Mutating a minibinder against a Cro/CI family transcriptional regulator

The starting design was a helical minibinder of 81 residues, modelled against a Cro/CI family transcriptional regulator from an unclassified Schmittlotzvirus. All structures and outcomes described here were predicted by computer, not measured in experiments.

Target sequence, possibly a single domain of the protein: MKRKSTTTIDVMIGNNIRAVRKLRGMSQEKLAEGIGKTFQQVQKYEKATNRVSCSTMLVMCRVLNCEPADIIGHPDGESVDVAESFLTREAELRDRMQRAIKVLQDG

Starting design: SEAERRAKNQRAIDIVEQLIDSFENGLDLEAIEDNMDNLRYMAKTDPLVAEYAALIKAAAGSIELVVKYLKELLAELRKRQ

Backbone model:
Amino acid sequence: MKRKSTTTIDVMIGNNIRAVRKLRGMSQEKLAEGIGKTFQQVQKYEKATNRVSCSTMLVMCRVLNCEPADIIGHPDGESVDVAESFLTREAELRDRMQRAIKVLQDG
Amino acid sequence: SEAERRAKNQRAIDIVEQLIDSFENGLDLEAIEDNMDNLRYMAKTDPLVAEYAALIKAAAGSIELVVKYLKELLAELRKRQ
Repeated sequence: MKRKSTTTIDVMIGNNIRAVRKLRGMSQEKLAEGIGKTFQQVQKYEKATNRVSCSTMLVMCRVLNCEPADIIGHPDGESVDVAESFLTREAELRDRMQRAIKVLQDG
Repeated sequence: SEAERRAKNQRAIDIVEQLIDSFENGLDLEAIEDNMDNLRYMAKTDPLVAEYAALIKAAAGSIELVVKYLKELLAELRKRQ
């Protein structure tokens, strides 16, 4: 019998929060400051012992500079490596920005 | 404020306590990594924490010495609470 407080999706969300936070080089203490929580609360989110409200999620995404889908995934998706998907999207954005800069600079 | 100083100091205490536990009980590498990041962040504005973060970095080759410095830091943090 599975424990009532543990869900696979909650665990996935927590793992994704940690992954994005680490990719940003951000400590739990710094993330907590940004979202108005304690570092212990962030630890609980990442370990899925506390769920993240939708409103906290939106603030968190602002602080992490990411999209909600980077954390919660897509409803039709399999178990996706959100950290890998996030890196690919960032690389594409960086490339598009470089192209735009070149267009502006070319006489 | 004094209340904000005490709350911040308590968070430092909690971080150090988790680190000691992680080194002594199962060597939880993920928890160690996350809480070392938390400690280094606090070190940016706390000279006592900064001093011990440097000692711990220098002692990284000896878990025993790292735990010794963590316990010394914990004692100092508790004194100033």

The binder met the target with its first two helices. On helix 1, Arg11, Asp14 and Ile15 gathered around target Phe39. Binder Arg11 also formed a salt bridge with target Glu29, while binder Asp14 and Gln18 hydrogen-bonded to target Gln40 and Gln43, respectively.

On binder helix 2, the acidic Glu30, Glu33, Asp34 and Asp37 faced a basic patch made of target Arg18, Arg21, Lys22 and Lys47. Binder Asn35 bonded to target Gln43, binder Asn38 reached the backbone of target Gln28 and Glu29, and binder Tyr41 lay across target Glu29, Lys30 and Glu33. Each step below mutated the running best, initially this design, and was compared with it. All mutations were in the binder.

1. With p.Tyr41Asp in helix 2, predicted affinity fell sharply. The tyrosine had covered target Glu29, Lys30 and Glu33 and hydrogen-bonded to the last of these, whereas the variant could not be placed reliably. Aspartate probably cost that broad surface while bringing a negative charge toward the target's glutamates.

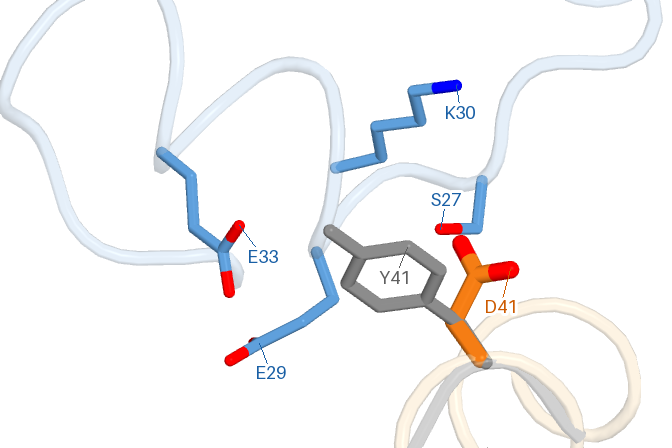
The p.Tyr41Asp variant laid onto the earlier pose, with the old side chain gray, the new one orange, and target Ser27, Glu29, Lys30 and Glu33 blue. In every panel, a dashed line is a polar contact in that particular model; the discussion ignores those that don't recur across predictions.

2. The helix 1 mutation p.Ile15Phe ranked lower. Isoleucine had rested against target Phe39, and no dependable arrangement emerged with phenylalanine in its place. Aromatic rings can pair well, but they need room and a suitable angle, which this site may not have offered.

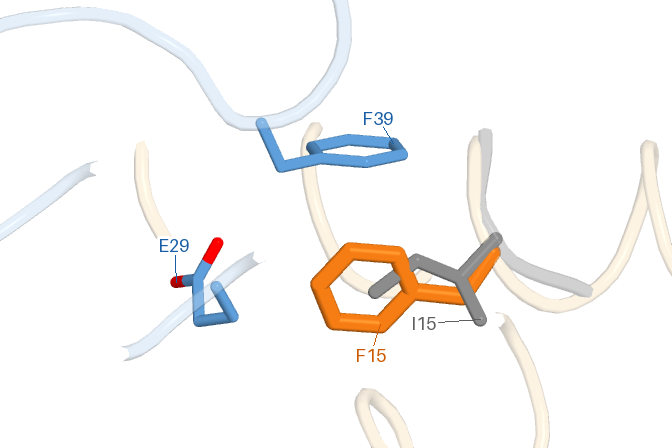
The p.Ile15Phe mutation beside target Glu29 and Phe39.

3. This step combined p.Glu30Tyr, p.Asp37Tyr and p.Met42Asp in helix 2, and the modelled interaction became much weaker. Binder Glu30 had formed salt bridges with target Arg18 and Lys47, binder Asp37 had paired with target Lys22 and touched Ser27, and binder Met42 had only grazed target Glu29. The variant's placement was uncertain. Lost charge pairing, added bulk or repulsion from Glu29 could each have contributed, so no single mutation could be blamed.

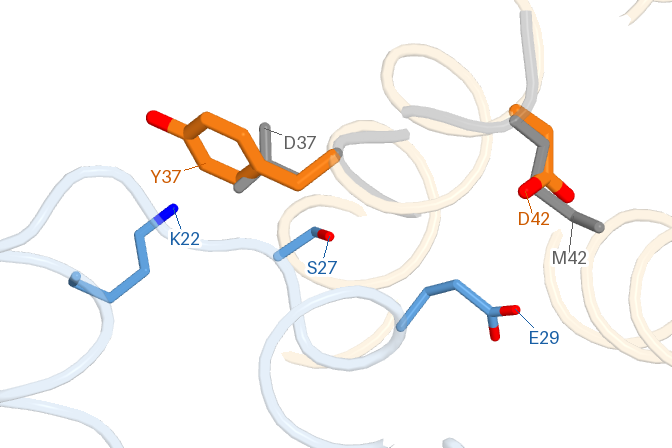
The p.Asp37Tyr and p.Met42Asp mutations laid onto the earlier pose, with target Lys22, Ser27 and Glu29.

4. Predicted affinity was far lower after p.Gln18Asn in helix 1. Glutamine had hydrogen-bonded to target Gln43, and the variant gave no trustworthy complex. Asparagine keeps the amide but is one carbon shorter, so it may have been unable to reach that partner.

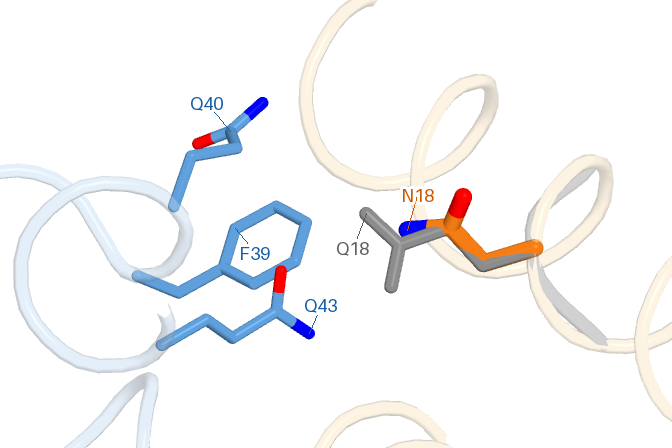
The p.Gln18Asn variant overlaid on the earlier pose, near target Phe39, Gln40 and Gln43.

5. Lengthening an amide side chain in helix 2 with p.Asn35Gln had a strongly negative predicted effect. The asparagine had also bonded to target Gln43, and with glutamine the binding geometry was unresolved. The extra carbon may have carried the amide out of position, since hydrogen bonds depend on both distance and direction.

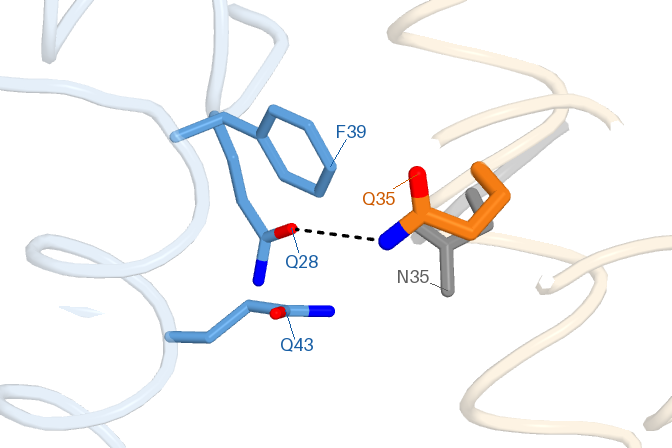
The p.Asn35Gln mutation with target Gln28, Phe39 and Gln43.

6. After p.Gln18Ile in helix 1, the modelled interaction was weaker. The hydrogen bond to target Gln43 disappeared, and isoleucine leaned against target Phe39 instead. The new hydrophobic contact apparently did not make up for the polar one it replaced.

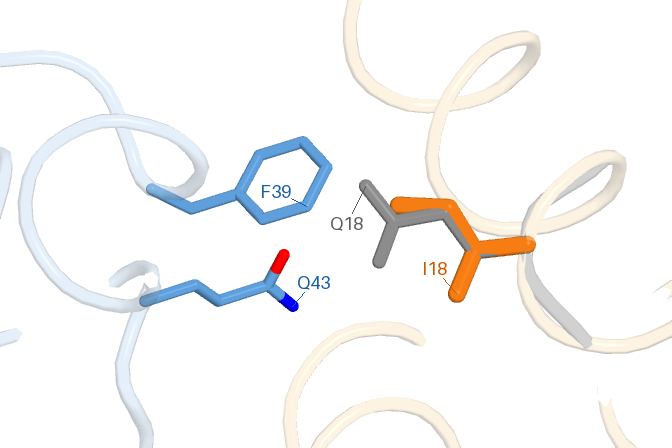
The p.Gln18Ile mutation near target Phe39 and Gln43, with the old binder laid onto the new pose.

7. Trimming the same position with p.Gln18Ala lowered predicted affinity. Alanine's methyl group cannot hydrogen-bond to target Gln43, and the variant had no well-defined placement. All three replacements suggested a need for glutamine's length and amide together, although the contacts did not explain why asparagine fared worst.

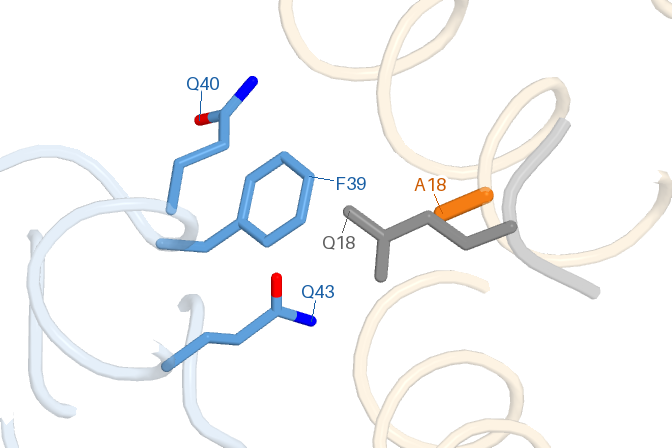
The p.Gln18Ala mutation with target Phe39, Gln40 and Gln43.

8. With the charge reversal p.Lys57Glu in helix 3, predicted affinity rose sharply. Neither residue made lasting contact with the target, so the contacts did not explain the gain. An effect on the binder's fold or on long-range attraction to the basic patch was possible. This variant replaced the starting design as the running best.

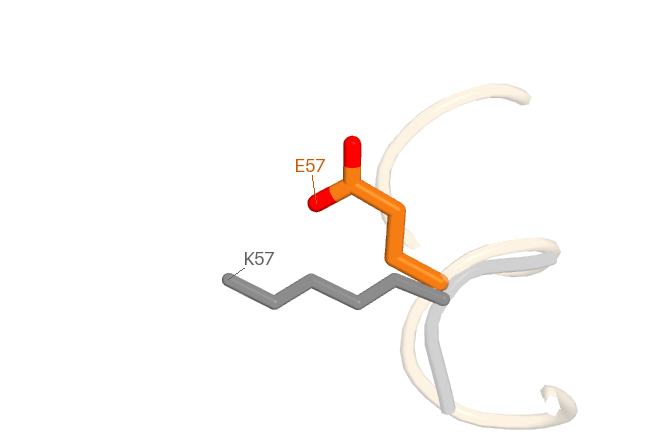
The p.Lys57Glu mutation, with no target residue close enough to be drawn.

9. Together, p.Ile15Ala in helix 1, p.Ala31Pro in helix 2 and p.Leu55Lys in helix 3 left predicted affinity about the same. Binder Ala15 still touched target Phe39, while positions 31 and 55 had no regular target partner before or after. Binder Arg11, Asn38 and Met42 gained contact with target Thr38, Phe39 and Glu29, respectively, but binder Asp14 lost its packing against Phe39, as did Asn38 against target Gln28. These shifts may have cancelled out, and the mutations were not carried forward.

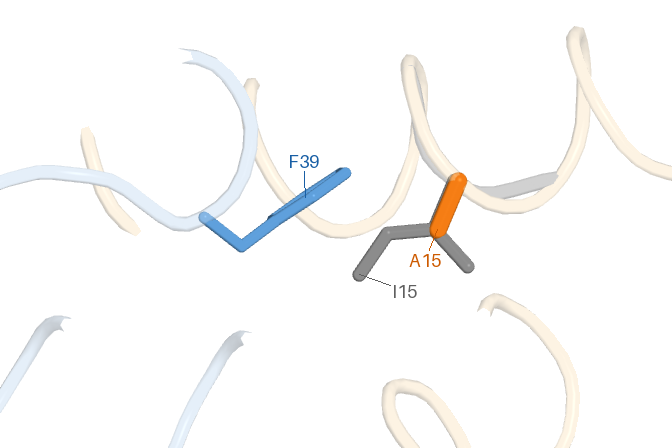
The p.Ile15Ala mutation beside target Phe39, with the old binder laid onto the new pose.

10. The variant carrying p.Met42Trp in helix 2 ranked lower. Where methionine had only brushed target Glu29, tryptophan lay against it and formed a hydrogen bond, and binder Ile15 now reached it too. However, packing was lost between binder Arg11 and target Phe39, binder Asn38 and target Gln28, and binder Tyr41 and target Glu33. In this sequence, the large ring seemed to gain contact at its neighbours' expense.

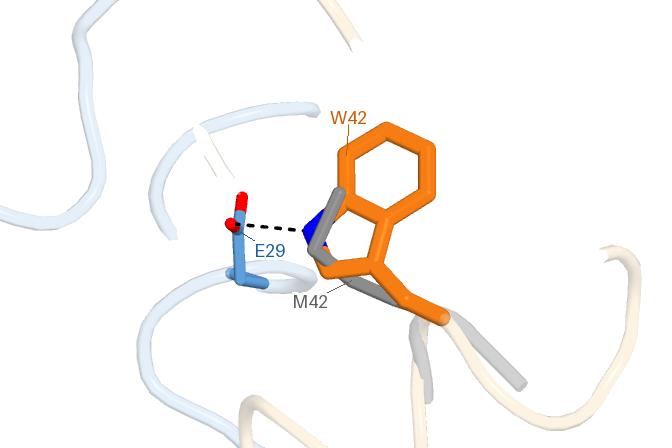
The p.Met42Trp mutation next to target Glu29.

11. Introducing p.Asn38Leu in helix 2 made predicted affinity fall steeply. Asparagine had nestled against target Gln28 and Glu29, hydrogen-bonding to their backbone and to the Gln28 side chain. Leucine is similar in size but has no polar group for those bonds, which may be why no convincing complex was predicted.

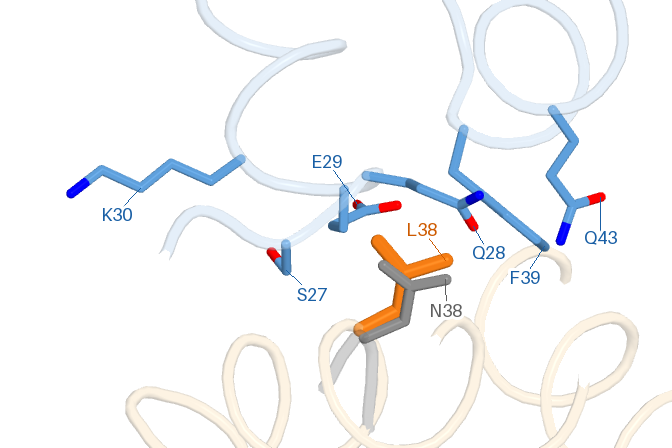
The p.Asn38Leu variant laid onto the earlier pose, among target residues including Gln28, Glu29 and Phe39.

12. The predicted effect of p.Ile63Asp in helix 4 was positive. Neither isoleucine nor aspartate engaged the target consistently, leaving no direct explanation at the interface. Like the mutation in step 8, it made the binder more negative, though a shared cause was only a possibility. The running best now carried Glu57 and Asp63.

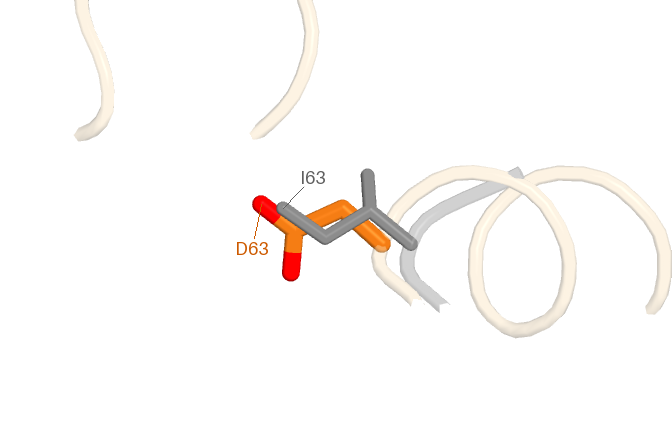
The p.Ile63Asp mutation, with no target residue near enough to show.

13. When p.Ile15Ser in helix 1 was combined with p.Glu30Ile and p.Met42Trp in helix 2, the modelled interaction got stronger. Binder Ser15 stayed against target Phe39. Binder Ile30 kept contact with target Arg18 but gave up the salt bridges to it and to Lys47. Binder Trp42 hydrogen-bonded to target Glu29 and lay against both Glu29 and Phe39. Elsewhere, binder Asp37 gained a salt bridge to target Arg21, binder Asp14 left Phe39, and binder Asn35 and Asn38 lost their bonds to the side chains of target Gln43 and Gln28, respectively. Tryptophan had not reached Phe39 in step 10, so a smaller residue at position 15 may have made room for it, but no mutation could be credited alone. All three entered the running best.

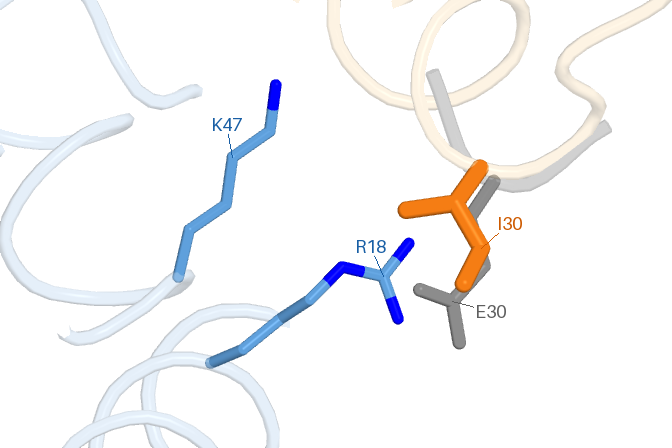
The p.Glu30Ile mutation with target Arg18 and Lys47.

14. Predicted affinity was much lower with p.Glu33Ala in helix 2. The binder's glutamate had formed salt bridges with target Arg18 and Lys22 and lain along the lysine. Without it the binder had no reliable position, suggesting that this charge pairing was an important anchor.

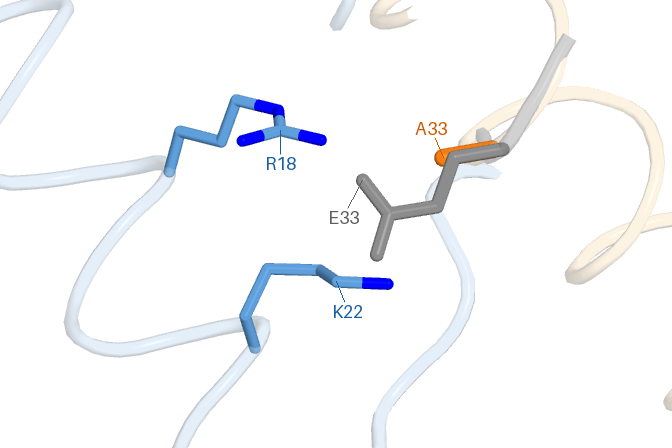
The p.Glu33Ala variant overlaid on the earlier pose, with target Arg18 and Lys22.

15. The helix 2 mutation p.Tyr41Thr greatly weakened the modelled interaction. Tyrosine had still spanned target Glu29, Lys30 and Glu33, and the variant's placement was doubtful. Threonine retains a hydroxyl but was probably too short to cover that surface or bond to target Glu33. Together with step 1, this pointed to a need for the ring and its reach, beyond simply avoiding negative charge.

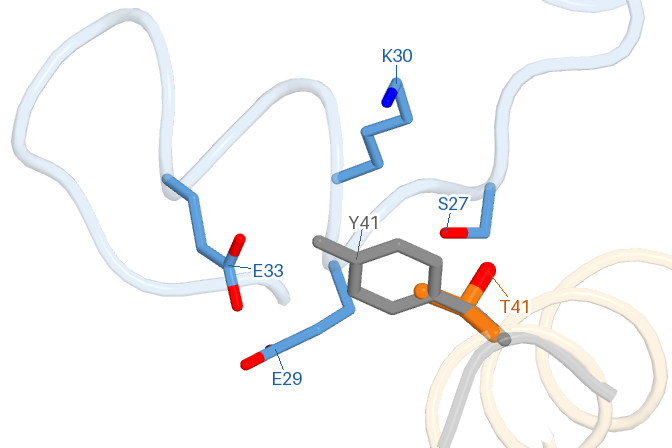
The p.Tyr41Thr variant laid onto the earlier pose, with target Ser27, Glu29, Lys30 and Glu33.

16. Reversing a helix 2 charge with p.Glu33Arg gave a design that ranked far lower. Arginine replaced the acid that had paired with target Arg18 and Lys22, and no credible binding arrangement was found. Repulsion was plausible, but alanine had also fared badly, so losing the carboxylate may have been enough.

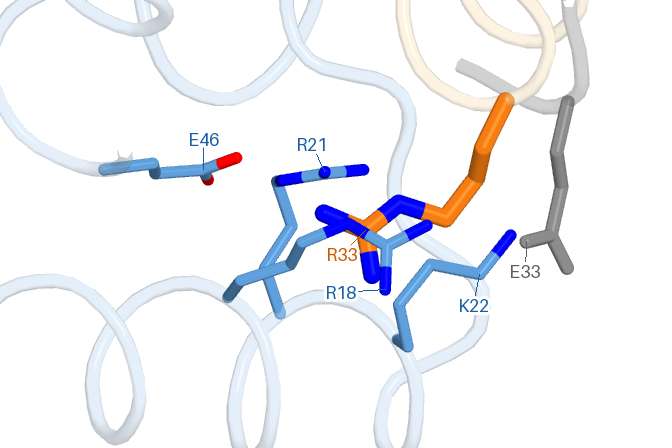
The p.Glu33Arg variant overlaid on the earlier pose, near target Arg18, Arg21, Lys22 and Glu46.

17. For p.Asn38Arg in helix 2, the predicted effect was strongly negative. Asparagine had retained its bonds to the backbone of target Gln28 and Glu29, while the arginine variant could not be positioned with confidence. Arginine can donate hydrogen bonds, but it is long and charged. This result and the leucine result suggested that the site needed a compact polar group.

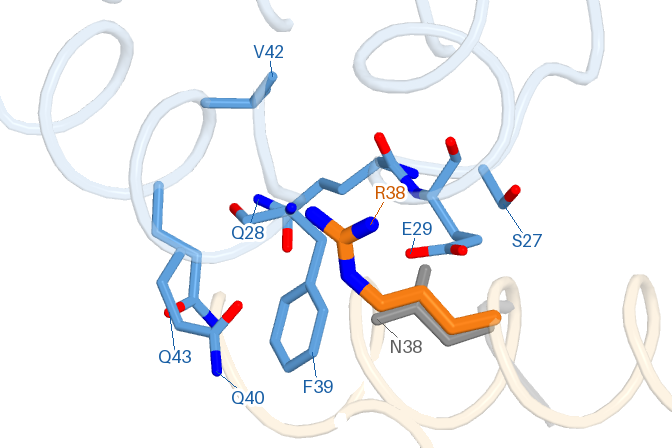
The p.Asn38Arg variant laid onto the earlier pose, among target residues including Gln28, Glu29, Phe39 and Gln43.

18. Following p.Asp34Trp in helix 2, predicted affinity fell a long way. Aspartate had formed salt bridges with target Arg18 and Arg21 and had touched and hydrogen-bonded to target Gln28, despite lying near the like charge of target Glu46. The variant yielded no dependable complex. Lost charge pairing and the bulk of the ring probably outweighed any relief from that repulsion.

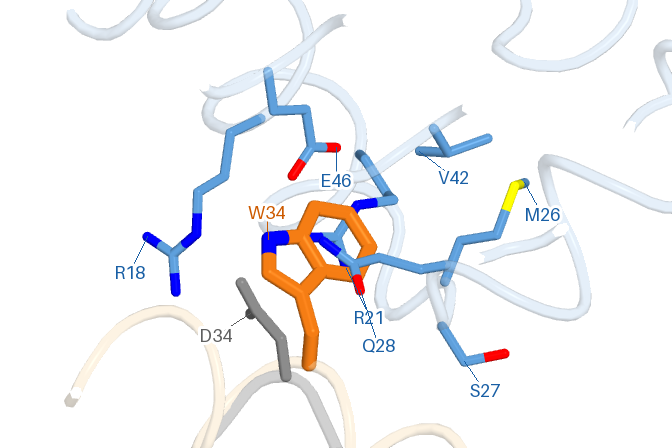
The p.Asp34Trp variant overlaid on the earlier pose, with target residues including Arg18, Arg21, Gln28 and Glu46.

The best design overall came from step 13 and ranked far higher than the start. It carried p.Ile15Ser, p.Glu30Ile, p.Met42Trp, p.Lys57Glu and p.Ile63Asp, and its interface was predicted with confidence.

Final design: SEAERRAKNQRAIDSVEQLIDSFENGLDLIAIEDNMDNLRYWAKTDPLVAEYAALIEAAAGSDELVVKYLKELLAELRKRQ

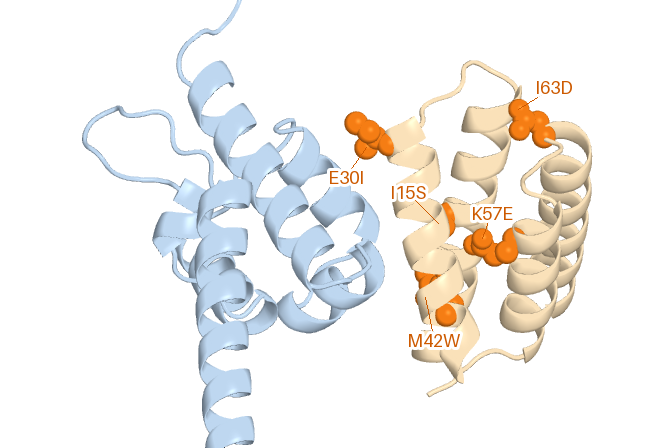
The whole final complex, with the target pale blue, the binder pale orange and the side chains that differ from the start as orange spheres.

Against this target, the predictions favored acidic side chains at binder positions 33 and 34, with Asp37 alongside, facing target Arg18, Arg21 and Lys22. They also favored a compact asparagine at binder position 38 for the backbone of target Gln28 and Glu29, a tyrosine at 41 across target Glu29, Lys30 and Glu33, and a glutamine at 18 to reach target Gln43. Binder Arg11 and Asp14 supplied further polar contacts, though neither was varied.

Around target Phe39, the preferred design paired a small binder residue at 15 with tryptophan at 42, an arrangement tested only together with Ile30. Away from the interface, acids at binder positions 57 and 63 raised predicted affinity for reasons the contacts did not reveal. The changes to avoid, according to the predictions, were removing the acids at 33 or 34, shrinking Tyr41, placing a bulky ring at 15, and altering the length or polarity of the amide side chains at 18, 35 and 38.